Biochemist: The target is an HTH cro/C1-type domain-containing protein from Salinarimonas, possibly just one domain of it: MTLKELLGSNVRAARNARGWSQALLAEKAGMAVNSVGRMERGEMGLSFKRIDAVANALDVEPAALFAVEPPVTPTPEKARLLHRIQVLLHRMSEEELLRLMRVVKAVET

The starting nanobody, numbered sequentially like the target, is: QVQLQESGGGLVQPGGSLRLSCAASGRISSNAAASWFRQAPGKEREFVAVAIGKDGRTFYADSVQGRFTVSRDDAKNTVYLQMNSLKPEDTAVYYCAIARRSVIGLLSSYWGQGTQVTVSS

Folding the sequences together gives this model.
Amino acid sequence: MTLKELLGSNVRAARNARGWSQALLAEKAGMAVNSVGRMERGEMGLSFKRIDAVANALDVEPAALFAVEPPVTPTPEKARLLHRIQVLLHRMSEEELLRLMRVVKAVET
Amino acid sequence: QVQLQESGGGLVQPGGSLRLSCAASGRISSNAAASWFRQAPGKEREFVAVAIGKDGRTFYADSVQGRFTVSRDDAKNTVYLQMNSLKPEDTAVYYCAIARRSVIGLLSSYWGQGTQVTVSS
């Protein structure tokens, strides 16, 4: 995995967390749609101007785009907790889920 | 709230070495990325290096590859940047940052205040 691929993965994850299409992120970042796609696939050079524009669009600090993906395989205990949380989430409205997202972000910071 | 403090900067001659330290006020998560950025006067901030948590992966900007080494000591909550073969172009304020991604894709980061590195004859 290259640095470009790491950054691209984080951009895609943050975009998906907002429910945005690549076109919407491109509009907000002042980039062409194909440029967002190439960035997410790790096929674009790392200009800090471009990184800063994407971070601003996603409302994160540029350093956040170099974060790491959490472990893929959870422990049995974590997997059980995630399953129970999923059951609870299925009962929630979209508005409740949006509110929950703010709480989850606060716990992680 | 985690706070970061950089140290180890200073004045060094070209070809010299410095080791920067970044002390965190709390535990650095094993799934967090520890990174270094730098900003020279009148220039944009740029990426320098990143150390990924427990799997030991590191990545470097092309301009420092082979000269700089990033490492972390999670027991001491400290991140290091070993800078060798320094050039005048490396003159900048160096910033430490810690970043994570949650399982649902939320990104977060923290920044230090910076430490000055000056490479001059």
């Amino acid at each position: 995995m290259t640095l470009k691929e790491l950054l691209g993965s984080n951009v895609r994850a943050a975009r998906n967390a907002r429910g945005w299409s690549q076109a919407l992120l491109a509009e907000k970042a002042g980039m062409a749609v194909n440029s967002v796609g190439r960035m997410e696939r790790g096929e674009m050079g790392l200009s800090f101007k471009r990184i800063d524009a994407v971070a601003n669009a996603l409302d994160v600090e540029p350093a956040a785009l170099f974060a790491v993906e959490p472990p893929v395989t959870p422990t049995p205990e974590k997997a059980r907790l995630l399953h129970r949380i999923q059951v609870l989430l299925h009962r929630m409205s979209e508005e409740e889920l949006l509110r929950l997202m703010r709480v989850v972000k606060a716990v992680e910071t | 709230q985690v706070q970061l403090q950089e140290s180890g900067g200073g004045l060094v001659q070209p070809g010299g070495s410095l080791r920067l330290s970044c002390a965190a006020s709390g535990r650095i998560s094993s799934n967090a990325a520890a990174s270094w950025f730098r900003q020279a006067p009148g220039k944009e901030r740029e990426f320098v290096a990143v150390a990924i948590g427990k799997d030991g992966r590191t990545f470097y900007a092309d301009s420092v590859q082979g000269r700089f080494t990033v490492s972390r000591d999670d027991a001491k909550n400290t991140v290091y940047l070993q800078m060798n073969s320094l050039k005048p172009e490396d003159t900048a304020v160096y910033y430490c940052a810690i970043a994570r991604r949650s399982v649902i894709g939320l990104l977060s980061s923290y920044w230090g205040q910076g430490t000055q590195v000056t490479v001059s004859s």

Where is the site?

Structural biologist: It spans helical target residues, including L3, S9, N10, F48 and P62 to F66, and loop residues such as E61 and A67 to P71. The nanobody starts out using all three CDRs and part of its framework. Every structure and outcome here is computed, not measured in an assay.

Biochemist: Suppose we introduce K54->R in the nanobody's CDR2. What happens to binding?

Structural biologist: Predicted binding increases. K54 has no steady contact, whereas R54 hydrogen-bonds to the backbone of target E69 and rests against P71. Arginine's longer reach probably bridges the gap to this loop. This variant becomes the working design.

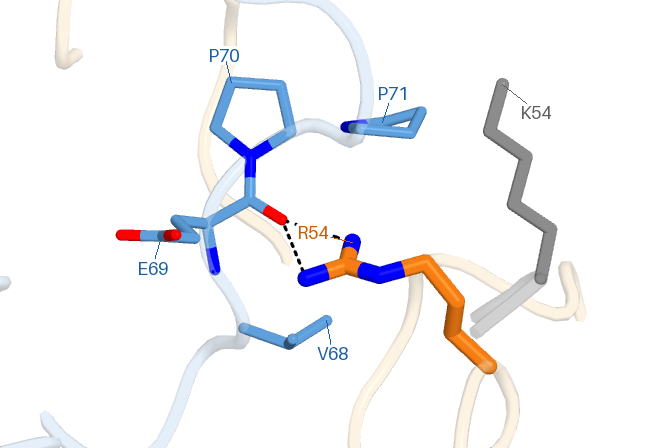
K54->R beside target V68 to P71, with the old side chain gray, the new one orange and target residues blue. In every panel, a dashed line is a polar contact in that particular model; the text follows the consensus of the predictions, so the two can differ.

Biochemist: True or false: A99->F with L107->Y, both in CDR3, would favor binding.

Structural biologist: True, as modelled, and both are kept. A99 touches target A64 and A67; the larger F99 covers E61, A63 and A64. L107 lies against target N10, A14, A64 and L65; Y107 retains A64 and hydrogen-bonds to N10. The pose shifts, and binder N31 leaves target P71 to pair backbones with V68. Rings may suit this alanine-rich surface, but neither mutation can take the credit alone.

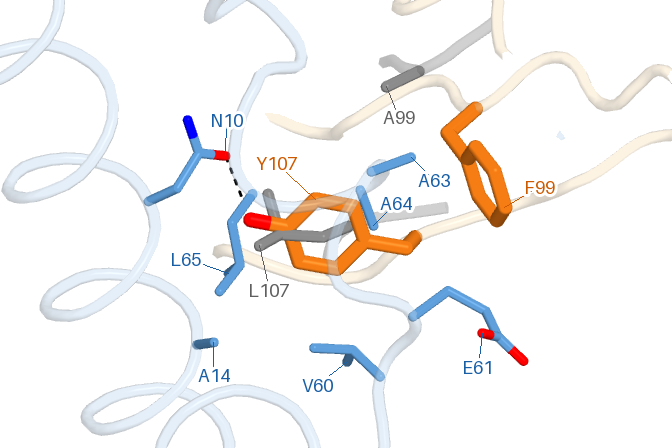
A99->F and L107->Y near target N10, E61, A63 and A64.

Biochemist: Choose a label for R101->K plus S102->H in CDR3: beneficial, detrimental or neutral.

Structural biologist: Strongly detrimental in the prediction. R101 hydrogen-bonds to target S9 and touches E69; K101 bonds to N10 instead and forms a salt bridge with E69. H102 meets target E108, as serine does. Binder R100 gains a salt bridge to E108, but Y107 loses its bond to N10. The new charge pairs apparently cannot replace the original hydrogen bonds.

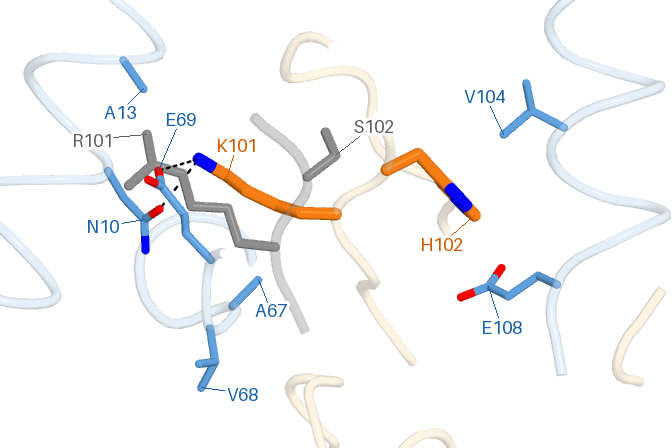
R101->K and S102->H near target N10, E69 and E108.

Biochemist: If I introduce S35->D in CDR1 and L106->F in CDR3, does binding go down?

Structural biologist: Yes, it is predicted to drop sharply, with no reliable placement of the nanobody. In the working design, S35 grazes target A63 and L106 leans on target K105. Burying a charge beside that alanine could be costly, though the phenylalanine may also contribute.

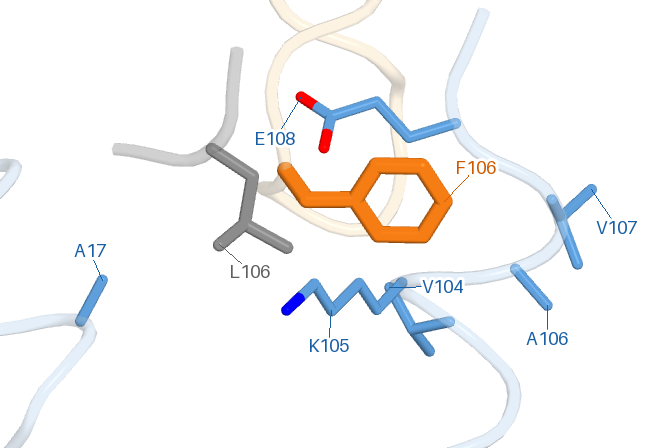
L106->F near target V104 to E108, overlaid on the earlier pose.

Biochemist: Predict the consequence of A33->G, I52->P, F99->L and S102->T, spread across the three CDRs.

Structural biologist: Probably much weaker engagement, and no trustworthy pose. Beforehand, A33 contacts target F66 and A67, I52 contacts L6 and F66, F99 covers E61, A63 and A64, and S102 touches E108. Trimming several nonpolar side chains could loosen the fit, but the mutations cannot be judged separately.

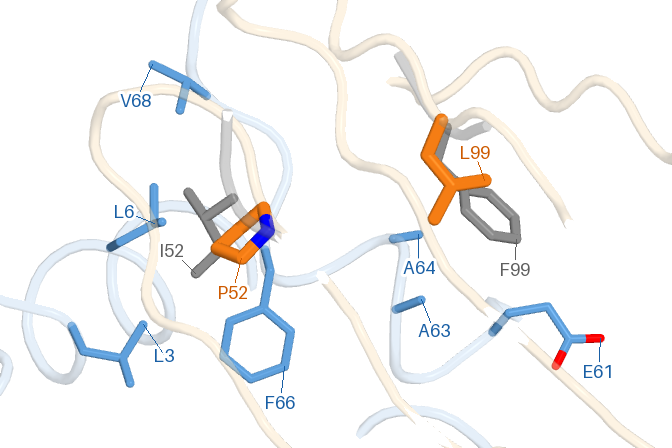
F99->L and I52->P near target L6, A63, A64 and F66, overlaid on the earlier pose.

Biochemist: Does Y107->K weaken binding?

Structural biologist: Yes, severely, by the prediction, and the pose becomes uncertain. Tyrosine both bonds to target N10 and covers A64. Lysine could donate a hydrogen bond, but its flexible, charged chain is probably a poor substitute for the ring.

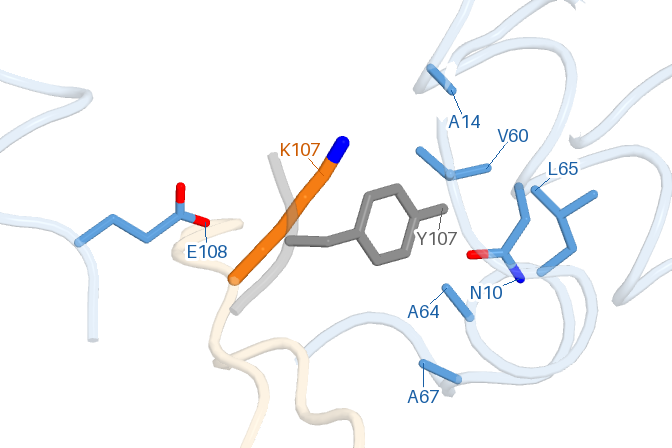
Y107->K near target N10, V60 and A64, overlaid on the earlier pose.

Biochemist: What happens to binding with L106->W?

Structural biologist: Computed binding decreases. Tryptophan keeps leucine's contact with target K105 and adds target M101. However, binder Y107 loses its hydrogen bond to target N10, which binder R101 picks up. The bulky ring may disturb its neighbor by more than the extra packing is worth.

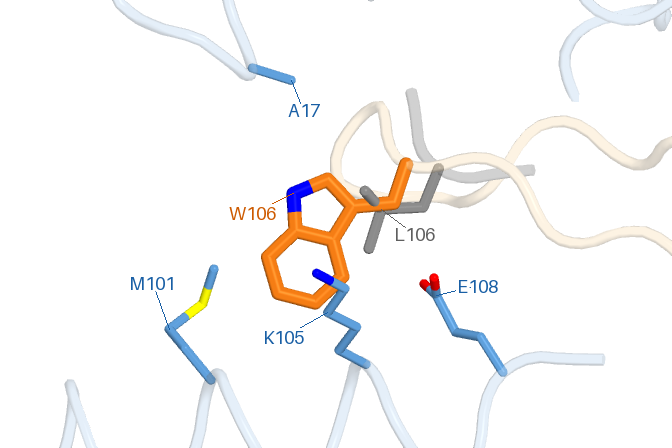
L106->W near target M101, K105 and E108.

Biochemist: True or false: R100->E in CDR3 would favor binding.

Structural biologist: True, according to the prediction, so it joins the working design. R100 only brushes target A67, and E100 has no lasting contact. Direct contacts do not explain the gain; the charge reversal might act through the loop's shape.

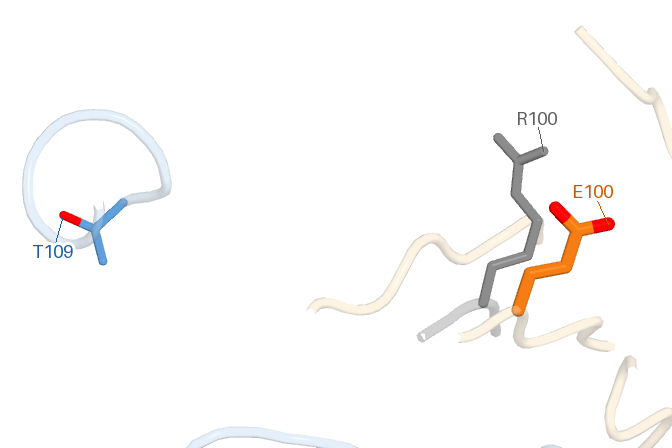
R100->E with target T109.

Biochemist: Which label fits I52->P with R57->N, both in CDR2?

Structural biologist: About neutral, as computed, so the working design stays. Proline retains the contact with target F66 and exchanges L6 for L3. R57's hydrogen bond to the backbone of target M1 disappears, and N57 merely skims L3. Binder R101 gains a bond to target N10. Gains and losses may cancel.

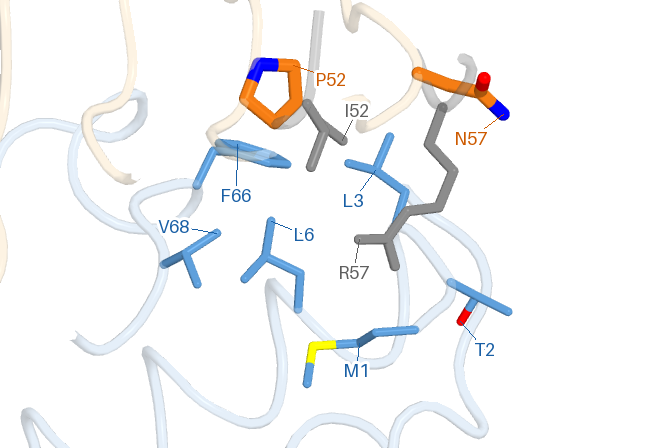
I52->P and R57->N near target M1, L3, L6 and F66.

Biochemist: If I combine N31->M in CDR1, T58->Y and F59->I in CDR2, and R101->Y, does binding go down?

Structural biologist: Yes, a steep drop is predicted, with no dependable pose. T58 hardly reaches target L3, but the others are well engaged: N31 pairs with V68, R101 bonds to S9, and F59 nestles among L46, F48, I51 and F66. Losing a ring from that hydrophobic patch is one plausible cause among several.

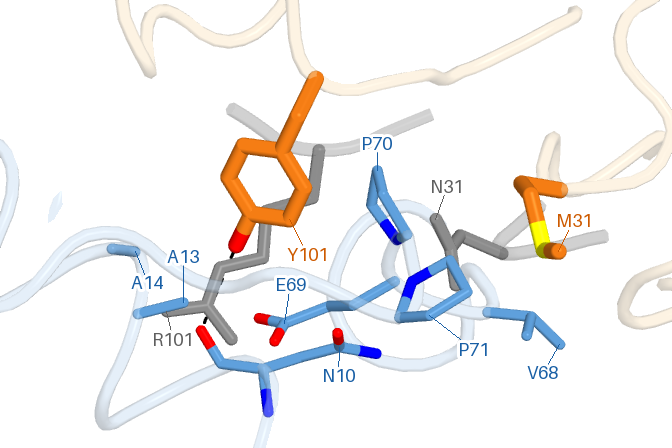
R101->Y and N31->M near target N10 and V68 to P71.

Biochemist: Predict the consequence of R57->N alone.

Structural biologist: Probably weaker engagement. The bond to target M1 goes, and the shorter asparagine finds no stable partner. Since the pairing with I52->P comes out about even, proline seems to offset this loss.

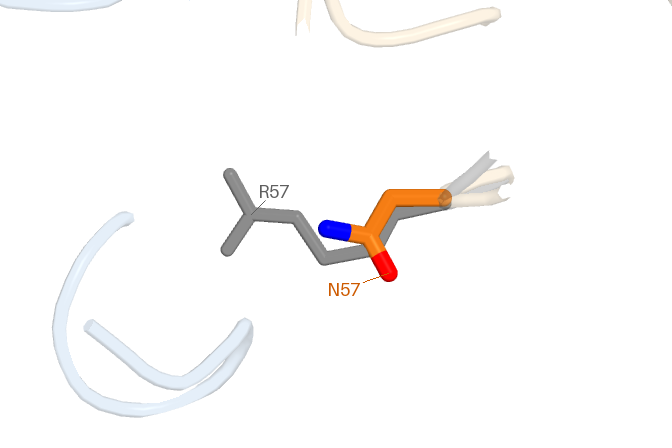
R57->N, with the old binder overlaid on the new pose and no target residue close enough to draw.

Biochemist: Does S35->L weaken binding?

Structural biologist: Yes, greatly, in the model, which cannot settle on a pose. Serine only just reaches target A63. Both leucine and the earlier aspartate-containing variant fare badly, suggesting that room here is limited whatever the charge.

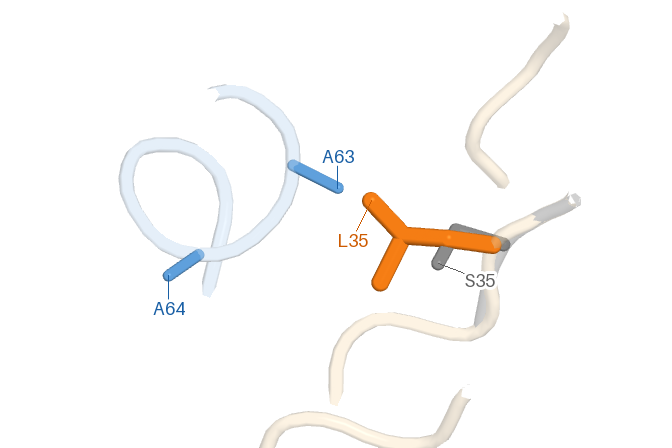
S35->L near target A63 and A64, overlaid on the earlier pose.

Biochemist: Suppose we make I104->L in CDR3. What happens?

Structural biologist: Predicted binding stays about the same, and we keep isoleucine. Both isomers only graze target A13 and A17, so their branching probably matters little.

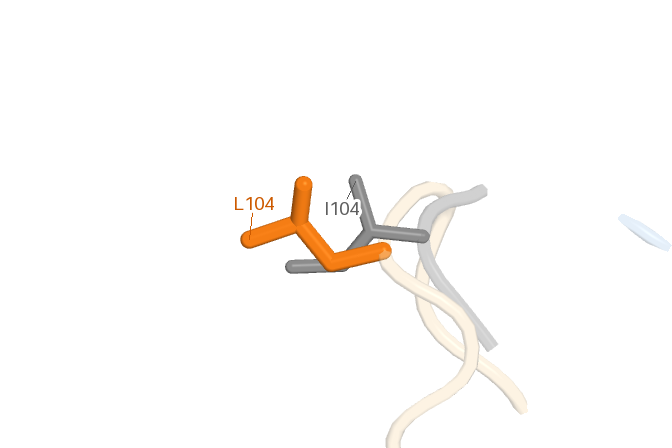
I104->L, with no target residue close enough to draw.

Biochemist: True or false: V50->T in CDR2 would favor binding.

Structural biologist: False; it is expected to disfavor binding strongly, and no convincing pose emerges. Valine sits against target A63 and F66. Threonine has nearly the same shape but replaces a methyl with a hydroxyl, which would likely be buried without a partner.

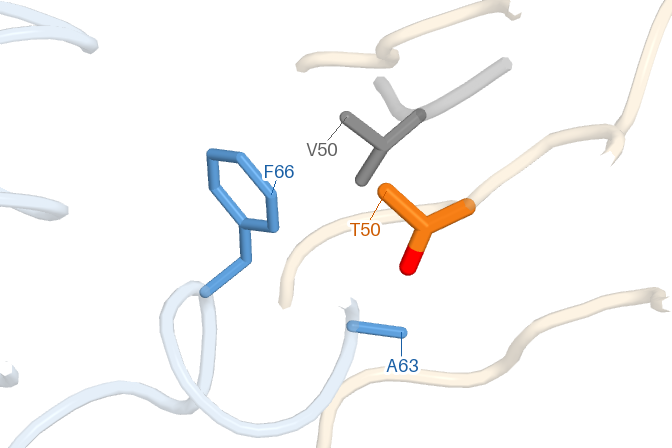
V50->T beside target A63 and F66.

Biochemist: Is I52->Y beneficial, detrimental or neutral?

Structural biologist: Highly detrimental, as modelled. Isoleucine contacts target L6 and F66, whereas tyrosine meets L3 and V68, and the pose moves. Binder Y107 gains target A67, but binder A33 loses it, and N31 loses its backbone pairing with V68. The ring seems too large for a spot that accepts isoleucine or proline.

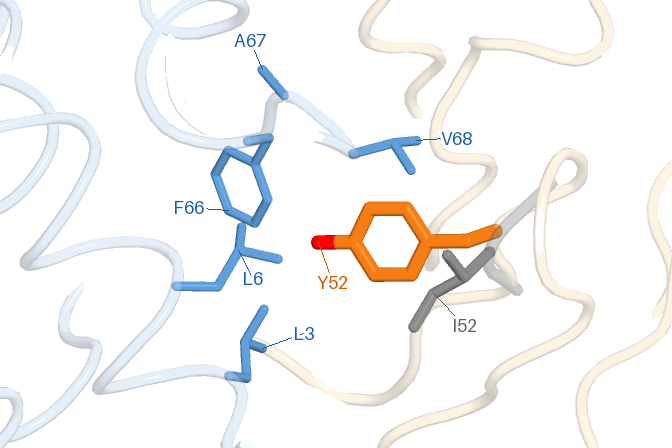
I52->Y near target L3, L6, F66 and V68, with the old binder overlaid on the new pose.

Biochemist: If I introduce I52->P, R57->N, T58->K and I104->G together, does binding go down?

Structural biologist: No, predicted binding goes up, and this becomes the working design. P52 again contacts target L3 and F66, and N57 gives up the M1 bond. Position 58 still only skims target L3, and 104 skims A13 and A17. Elsewhere, binder G53 gains a backbone hydrogen bond with target F66, and R54 packs against V68. The first two mutations are about neutral as a pair, so K58, G104 or both appear to tip the balance, perhaps by letting the loops settle differently.

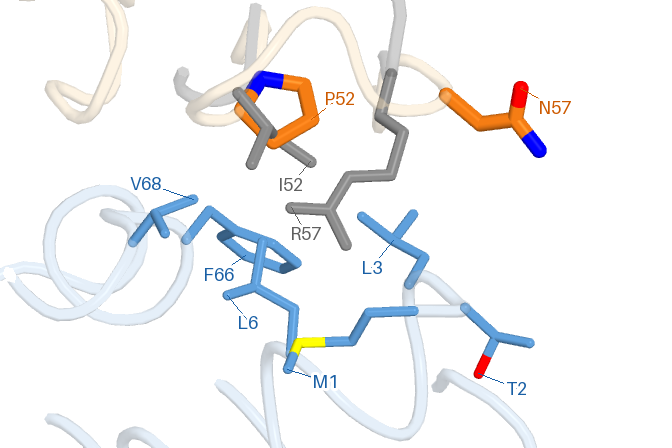
I52->P and R57->N near target M1, L3, F66 and V68.

Biochemist: Predict the consequence of K58->I.

Structural biologist: Probably far weaker engagement. The faint contact with target L3 vanishes, and binder R101 loses its hydrogen bond to target S9. So little local contact cannot account for so large a change, which suggests an indirect effect.

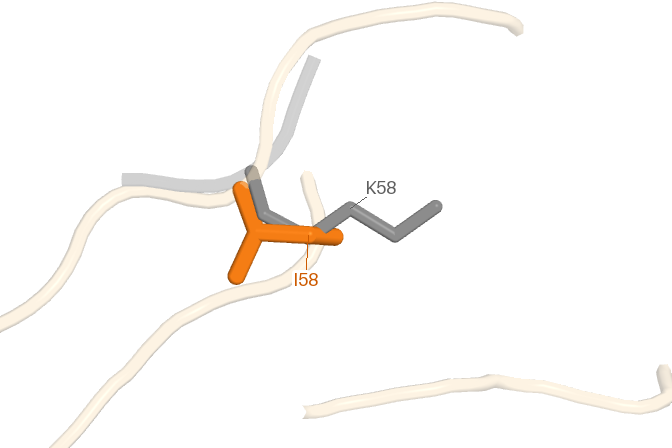
K58->I, with no target residue close enough to draw.

Biochemist: Does Y107->N weaken binding?

Structural biologist: Yes, the predicted loss is large. Tyrosine bonds to target N10 while lying against V60 and A64; asparagine holds none of these contacts. As with lysine, polarity alone seems insufficient without the ring's reach and nonpolar surface.

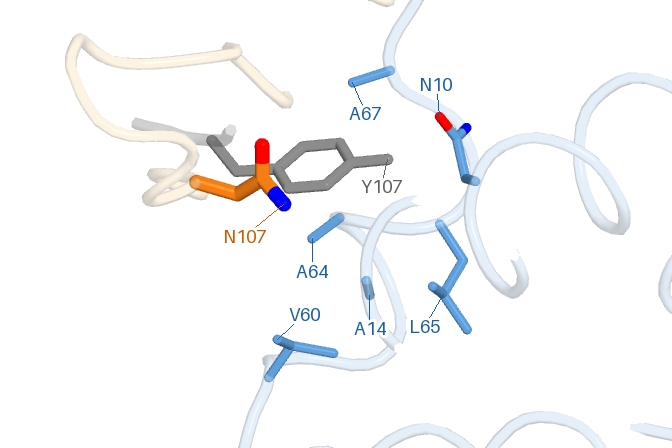
Y107->N near target N10, V60 and A64.

Biochemist: Which design comes out best overall?

Structural biologist: The one carrying I52->P, K54->R, R57->N, T58->K, A99->F, R100->E, I104->G and L107->Y. Its interface is confidently modelled, and it is predicted to bind far better than the start: QVQLQESGGGLVQPGGSLRLSCAASGRISSNAAASWFRQAPGKEREFVAVAPGRDGNKFYADSVQGRFTVSRDDAKNTVYLQMNSLKPEDTAVYYCAIFERSVGGLYSSYWGQGTQVTVSS

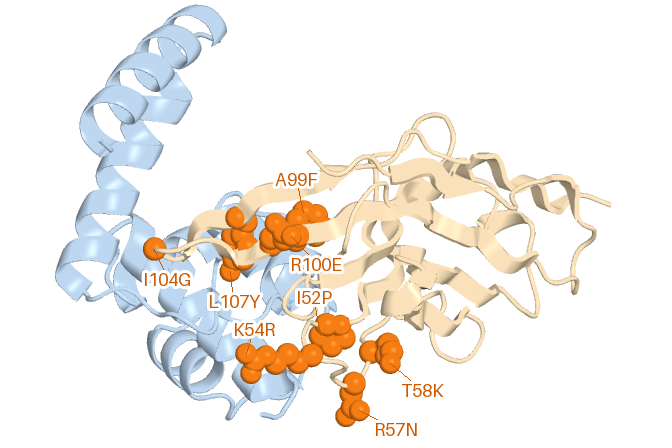
The final complex, with the target pale blue, the nanobody pale orange and side chains that differ from the start as orange spheres.

Biochemist: So what does this target want from a binder?

Structural biologist: The predictions favor a snug nonpolar surface around target A63, A64 and F66, supplied by binder A33, V50, P52 and F99, with F59 in the neighboring hydrophobic patch. Framework F37, F47 and W111 extend that surface, and R45 forms a salt bridge with target E61.

Hydrogen bonds surround this core: binder N31 and G53 pair with the backbone of target V68 and F66, R101 reaches S9, and Y107 reaches N10 while its ring covers V60 and A64. The predictions also prefer arginine at binder position 54, glutamate at 100 and lysine over isoleucine at 58, the last two for unclear reasons.

They disfavor a larger side chain at 35, a hydroxyl at 50, bulky rings at 52 or 106, lysine or asparagine at 107, and asparagine at 57 without accompanying changes. Added contacts do not seem to pay when they displace the existing hydrogen bonds.